The target is the PoNi N-terminal domain-containing protein from the Bacillus cereus group.

Target sequence: MLRNKIKNDIYFNEFIDYEEKRIEKFLILVEKVIEERGKDDKGVKNGYIALQGYHFNKLRAMYSAGCSIQTIRDFLPEVINIMEKVWDKESGYIRMLWMISIAVMLNVEDKEFNRLIAMVRKEGLNDYLVNYFIAFRNSEP

Starting minibinder sequence: MVRVILDGKTVYVTVKYKDLEAKYEFSTKGLTPKESIKELILVRLEYLTEFEDELSEEDKEIVINMFVIAFKALDKALKAGITEVTITVTPEDL

Modelled complex:
């Protein structure tokens, strides 16, 4: 899917609306489960894993559709916050790869980049790639 | 295998690992070498996302490492002003 091919697509807008509604619903649901059963309940972890998926579906769609760089940058902190809540082994690798790659491609600020690097290193993601991206981010155009 | 073919202002990418093959292309027209490498980074993301369920973590790491070699090679070629080159990276190159 090429980056500039699906912006303004009616199906893209419907997809974004769908993901946003799921995010809103599950934020409320997770908060309710925490209040009723405590933060260590299995439903809280499962809810955050689902929230990560919905955030990533939205993030990838925004990037592929060619949303403005600033719009994507403004959304990244929210995605980072959800990723910091829980690590899911099955999906975490590709999600982390997307986050660090977008951060490099969009030249995000040091604060967000360093949060992502810290998460990547904590979870043991490929050091070869991480070191390449640190160097690439600082390289000449 | 990651194969990157620079042909004038177009880059053709073939990625094949085990039986999982996909092909991509993008333009370098109006792009710096760094911007062109960002397009290749996107190709890697698309491939790994398309085959997320078929590739183990170990398989993904091999593909990622092949792409890092390809990033470096394409960047060097573009900065040298080369307009035609074929870059082929296999797991044996790691």
């Amino acid at each position: 899917m090429l980056r500039n091919k699906i912006k303004n697509d009616i199906y893209f807008n419907e997809f974004i609306d769908y993901e946003e509604k799921r995010i809103e619903k599950f934020l409320i649901l997770v908060e309710k489960v925490i209040e009723e059963r405590g933060k260590d309940d299995k439903g809280v972890k499962n809810g955050y894993i689902a929230l990560q998926g919905y955030h990533f579906n939205k993030l990838r769609a925004m990037y592929s559709a060619g949303c403005s760089i600033q719009t994507i940058r403004d959304f990244l902190p929210e995605v980072i916050n959800i990723m910091e809540k829980v690590w899911d082994k099955e999906s975490g690798y590709i999600r982390m790869l997307w986050m660090i790659s977008i951060a490099v491609m969009l030249n995000v600020e040091d604060k967000e980049f360093n949060r992502l690097i810290a998460m990547v290193r904590k979870e043991g993601l490929n050091d070869y790639l991480v070191n390449y991206f640190i160097a690439f981010r600082n390289s000449e155009p | 295998m990651v194969r990157v073919i620079l042909d004038g202002k177009t880059v053709y990418v073939t990625v094949k690992y085990k039986d999982l093959e996909a092909k991509y292309e993008f333009s370098t027209k109006g792009l710096t070498p760094k911007e062109s490498i960002k397009e290749l980074i996107l190709v890697r993301l698309e491939y790994l996302t398309e085959f997320e369920d078929e590739l183990s973590e170990e398989d993904k790491e091999i593909v990622i490492n092949m792409f890092v070699i390809a990033f470096k090679a394409l960047d060097k070629a573009l900065k040298a002003g080369i307009t035609e080159v074929t870059i082929t990276v296999t797991p044996e190159d790691l």

All structures and changes in binding described here are computed predictions, not laboratory measurements.

## Candidate 1: K34E

The replacement K34E, in the binder's first helix, gives a far poorer predicted binder than the starting design. The original lysine lies against target F136 and P141 and hydrogen-bonds to the backbone of F136, R137 and S139, where a target helix ends and a loop begins. With glutamate, the binder cannot be placed reliably on the target, so there are no new contacts to compare.

The C-terminal end of a helix exposes carbonyl oxygens, which suit a positively charged hydrogen-bond donor. Glutamate is negative and cannot donate those bonds, a likely reason for the loss. The starting design remains the incumbent, the best design so far.

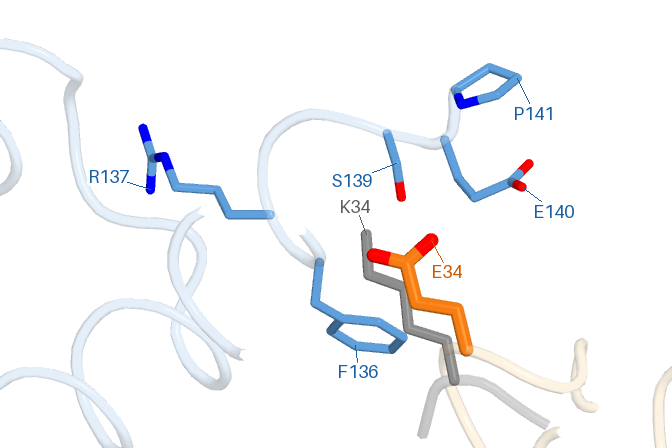
K34E, with the old side chain in gray, the new one in orange, and target residues F136, R137, S139, E140 and P141 in blue. Dashes in these pictures mark polar contacts in a single prediction; a bond that most other predictions lack is treated as absent in the text.

## Candidate 2: K34N

With K34N, the design again scores far below the incumbent. No trustworthy bound arrangement emerges to show what becomes of the lysine's bonds to the target backbone.

Asparagine is neutral, so repulsion of a negative charge cannot account for both results at this position. It can donate hydrogen bonds, but it is much shorter than lysine. The site probably depends on lysine's reach, its positive charge or both, and K34 stays.

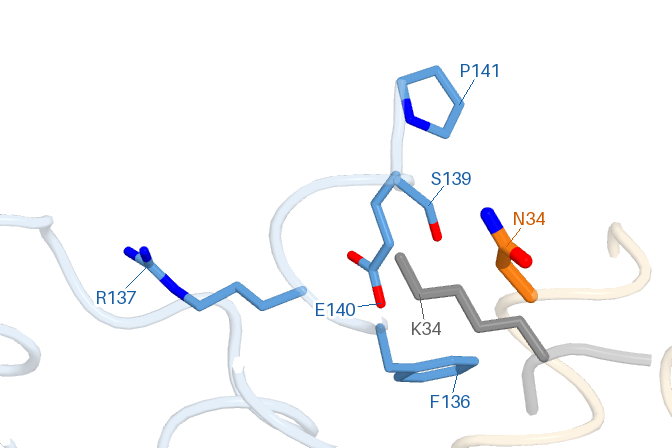
K34N beside target residues F136, R137, S139, E140 and P141.

## Candidate 3: R44W

R44W, further along the first helix, is predicted to bind more tightly than the incumbent. The arginine hydrogen-bonds to target S101 and touches L129. Tryptophan gives up that bond, keeps L129 and adds contacts with target L97 and F133. Binder I64 also comes into contact with target N126.

The leucines and the phenylalanine form a hydrophobic patch. A broad indole ring plausibly covers it better than a charged side chain does, by enough to outweigh the missing hydrogen bond. This candidate becomes the incumbent, and W44 is carried forward.

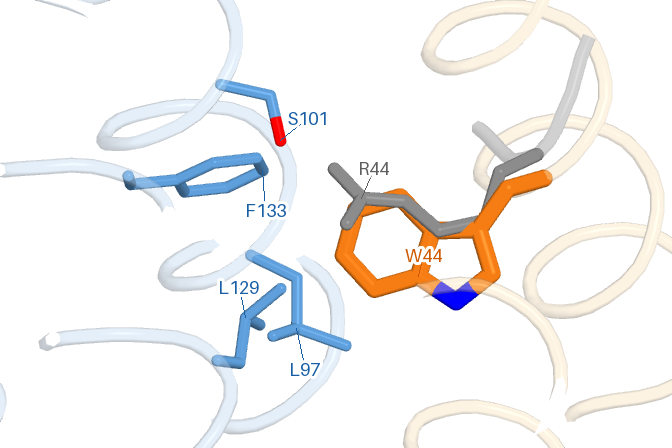
R44W among target residues L97, S101, L129 and F133.

## Candidate 4: F26N

Making the replacement F26N in the binder's third strand yields a poorer predicted binder. The phenylalanine only grazes target R3, and the asparagine has no consistent contact with the target.

The other differences lie elsewhere. Binder W44 gains a hydrogen bond to target S101 but leaves L97, while binder K60 and I64 lose touch with target I94 and N126, respectively. F26 may help support the binder's helices, in which case a small polar residue could disturb the interface indirectly. The phenylalanine is retained.

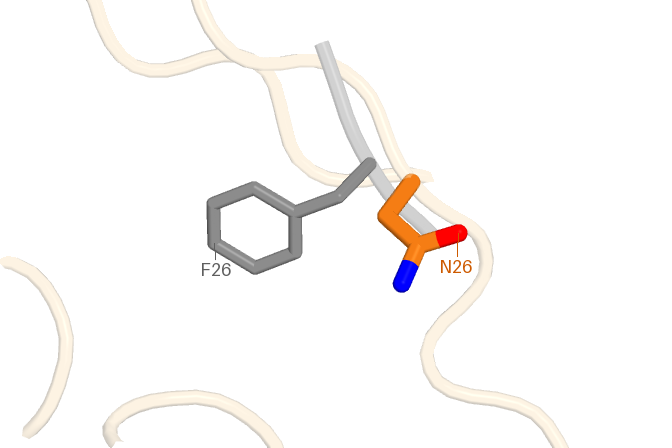
F26N, with the old binder superimposed on the new pose and no target residue near enough to draw.

## Candidate 5: K72N

K72N, in the second helix, scores about level with the incumbent. Both lysine and asparagine rest against target Y132. Because a shorter, neutral, polar side chain serves about as well, neither the length nor the charge of this lysine appears essential, in contrast to binder K34. The incumbent is unchanged.

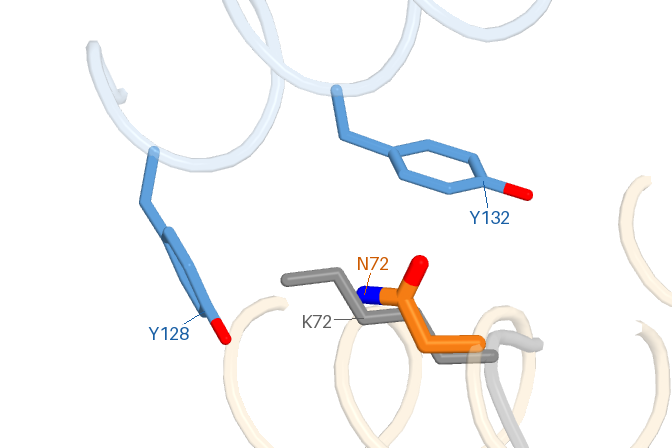
K72N next to target residues Y128 and Y132.

## Candidate 6: L45I

Predicted binding is essentially unchanged by L45I. From the first helix, the leucine meets target L97, W98 and S101, while isoleucine keeps L97 and W98 but no longer reaches the serine.

These side chains have the same size and differ in where they branch. Covering the nonpolar surface around target W98 seems to matter more than the exact shape that covers it. The incumbent keeps L45.

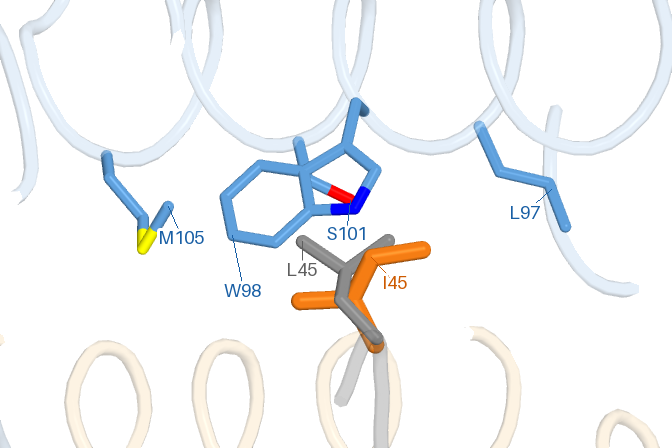
L45I with target residues L97, W98, S101 and M105.

## Candidate 7: L42E

The candidate carrying L42E, also in the first helix, is a better predicted binder than the incumbent. Leucine touches target Y63 and W98. Glutamate lets go of W98, stays against Y63 and reaches M1, L2 and R3 at the start of the target chain, forming hydrogen bonds to Y63 and to the backbone of R3.

Other contacts shift as well. Binder V43 meets target M1, binder L45 trades target L97 for L2, and binder K34 settles against target R137, while binder K60 loses target I94. The likely source of the gain is that a carboxylate can accept hydrogen bonds from a tyrosine hydroxyl and a backbone amide, which leucine cannot do. E42 joins W44 in the new incumbent.

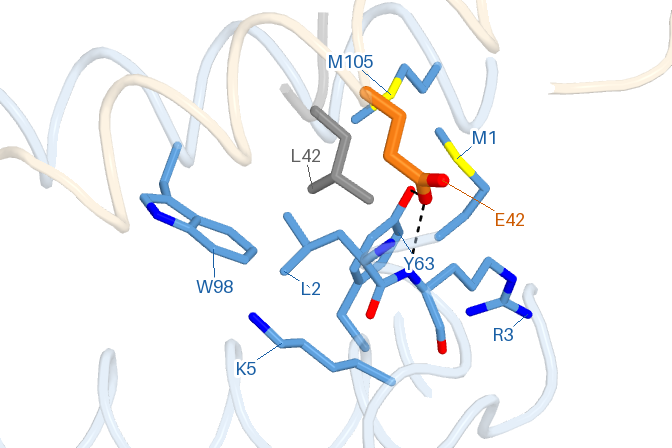
L42E amid target residues M1, L2, R3, K5, Y63, W98 and M105.

## Candidate 8: E57R

Reversing a charge in the second helix with E57R makes no appreciable difference to predicted binding. The glutamate just brushes target Y93, whereas arginine lies more fully against it. Meanwhile, binder E42 no longer nestles against target R3, and binder V43 loses target M1.

The gain and losses may cancel, or this peripheral position may simply contribute little with either charge. The replacement is not adopted.

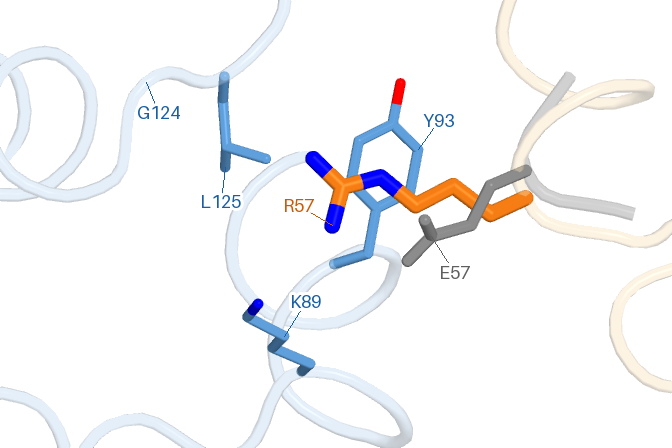
E57R near target residues K89, Y93, G124 and L125.

## Candidate 9: I64T

I64T scores roughly the same as the incumbent. The isoleucine, in the second helix, touches target Y93, L97, N126 and L129, and the smaller, more polar threonine retains only L129. Binder K34 also stops resting against target R37's position in the helix end, R137, and binder E42 loses its contact with target R3, including the backbone hydrogen bond.

The contacts do not explain why these losses cost so little. A residue with many neighbours is not necessarily an essential one. I64 remains in the incumbent.

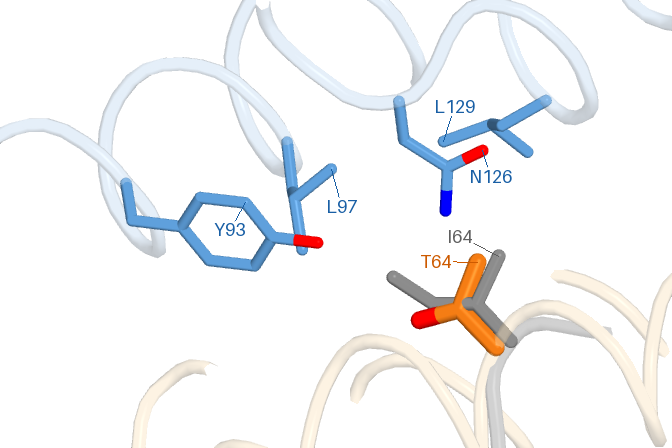
I64T facing target residues Y93, L97, N126 and L129.

## Candidate 10: E61D

With E61D, the design is predicted to bind about as tightly as before. This second-helix glutamate hydrogen-bonds to target Y93 and N126 and also leans on N126. Aspartate, shorter by one methylene group, loses that packing but preserves the bonds to both residues.

The carboxylate and its hydrogen bonds therefore look like the useful part of the side chain, with some latitude in length. The incumbent continues with E61.

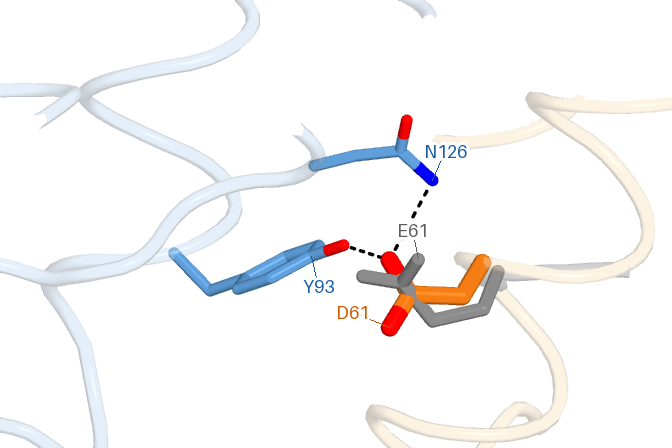
E61D alongside target residues Y93 and N126.

## Candidate 11: K72F

K72F is predicted to bind more weakly than the incumbent. Phenylalanine touches target Y132, as lysine does, and finds no additional partner. Elsewhere, binder L48 gains target I94, but binder L45 loses target L2, binder E46 loses its hydrogen bond to the L2 backbone, and binder K60 parts from target Y93.

Placing an aromatic ring beside a tyrosine does not guarantee a benefit. Since asparagine is tolerated here, the position may be partly exposed to water and better suited to a polar group. The replacement is discarded.

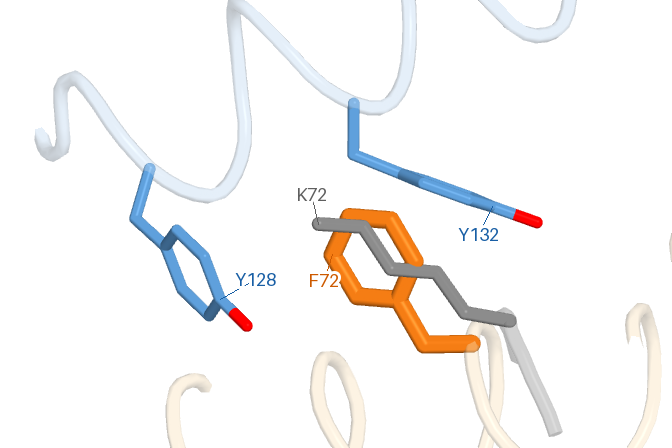
K72F beside target residues Y128 and Y132.

## Candidate 12: K72M

Methionine at the same position, K72M, also scores below the incumbent. The contact with target Y132 persists, but packing is lost between binder K34 and target R137, binder E42 and target R3, and binder W44 and target F133.

Methionine is flexible and close to lysine in size, so the bulk of a ring cannot be the whole explanation at position 72. Every variant touches Y132, yet the nonpolar ones fare worse than the polar ones. This suggests a preference for polarity, although the link to the distant losses is unclear. K72 is kept.

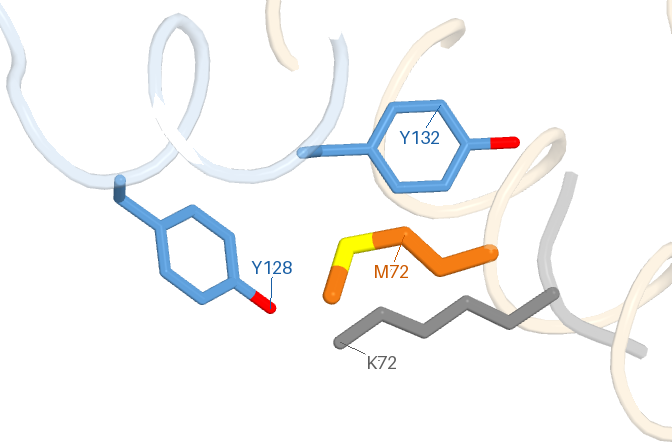
K72M with target residues Y128 and Y132.

## Candidate 13: I69L

The second-helix replacement I69L produces neither a better nor a poorer predicted binder. Isoleucine makes only glancing contact with target Y128, and leucine sits more firmly against it. Binder L45 gains target I102, and binder L48 gains target I94 and L97. In exchange, binder E42 loses packing against target L2 and R3, and binder I64 loses target Y93.

Contact seems to be redistributed without a net benefit, and the incumbent stands.

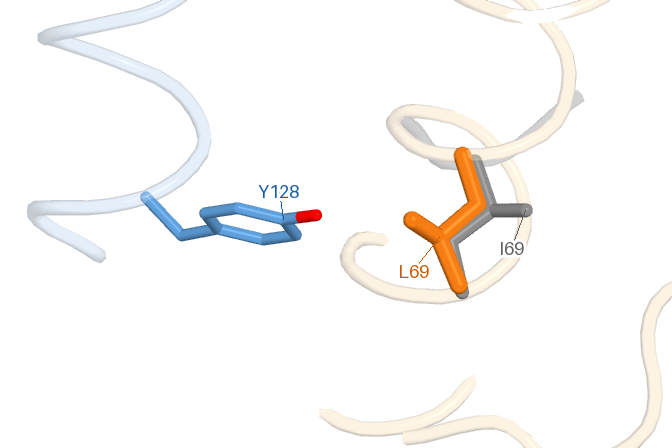
I69L next to target residue Y128.

## Candidate 14: I41D

I41D is a far poorer predicted binder than the incumbent. The isoleucine projects from the first helix into a hydrophobic cluster formed by target M105, F133 and F136. With aspartate, the prediction settles on no dependable complex.

A carboxylate in that cluster would have to shed water without finding polar partners in return, and the isoleucine's nonpolar packing would be lost too. That combination probably explains the size of the drop. I41 stays in place.

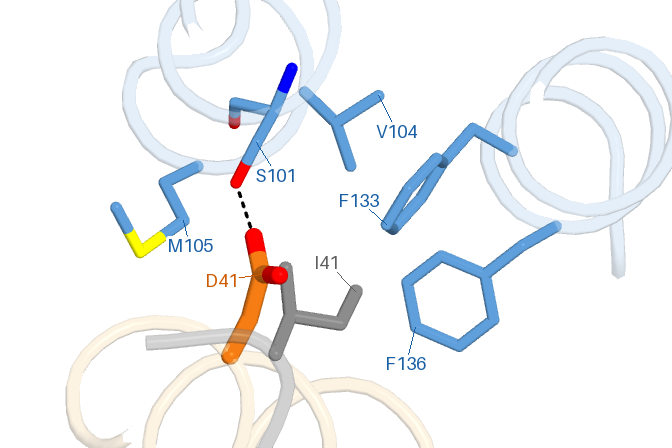
I41D among target residues S101, V104, M105, F133 and F136.

## Candidate 15: E61I

After the replacement E61I, the design is predicted to bind much more weakly. Isoleucine touches target Y93 but cannot make the glutamate's hydrogen bonds to Y93 and N126. The wider interface also rearranges: binder W44 exchanges target L129 for S101, binder L45 exchanges target L2 for Y63, binder K60 gains target I94, and binder K34 loses its packing against target R137.

The comparison with E61D is informative. Aspartate keeps the hydrogen bonds and is tolerated, whereas isoleucine removes them and is not, suggesting that they help anchor the second helix. The incumbent retains E61.

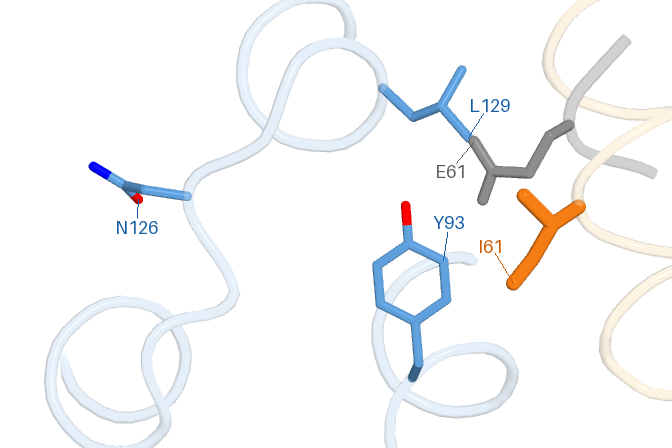
E61I facing target residues Y93, N126 and L129.

## Candidate 16: L48V

L48V, in the first helix, scores below the incumbent. Leucine only skims target I94 and L97, while valine makes a definite contact with I94. Along the same helix, however, binder I41 loses target F136, binder V43 loses target M1, and binder W44 loses target L129.

Valine is shorter, branches close to the backbone and is less favorable in helices. It may alter how this helix sits, so that a local contact comes at the expense of more valuable ones. L48 is retained.

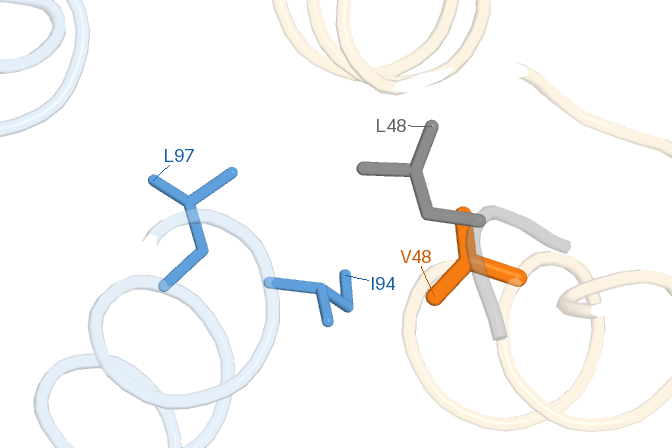
L48V beside target residues I94 and L97.

## The final design and what the target favors

The best design overall is candidate 7, which carries R44W and L42E. It scores far above the starting design, and its interface is predicted with confidence.

Final sequence: MVRVILDGKTVYVTVKYKDLEAKYEFSTKGLTPKESIKELIEVWLEYLTEFEDELSEEDKEIVINMFVIAFKALDKALKAGITEVTITVTPEDL

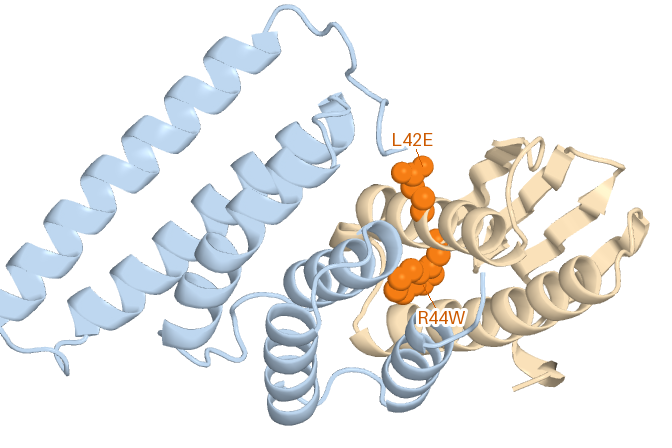
The whole final complex, with the target in pale blue, the binder in pale orange, and the side chains changed by L42E and R44W as orange spheres.

The predictions favor a hydrophobic centre on the binder's first helix. Position 41 suits a nonpolar side chain such as isoleucine against target M105, F133 and F136. Position 44 does better with tryptophan than arginine over target L97, L129 and F133, and position 45 accepts leucine or isoleucine beside target W98.

Around that centre, they favor specific polar partners: lysine at binder position 34 for the target backbone at F136, R137 and S139, glutamate at 42 for target Y63 and the R3 backbone, and glutamate or aspartate at 61 for target Y93 and N126. Binder positions 57, 64 and 69 each tolerate the one alternative tried, without gaining from it.

The changes to avoid in the binder, according to these predictions, are above all an acidic or short neutral residue at 34, aspartate at 41, and a hydrophobic residue in place of the carboxylate at 61. They also favor keeping position 72 polar and preserving F26 and L48, which have little direct contact with the target but may hold the contacting residues in place.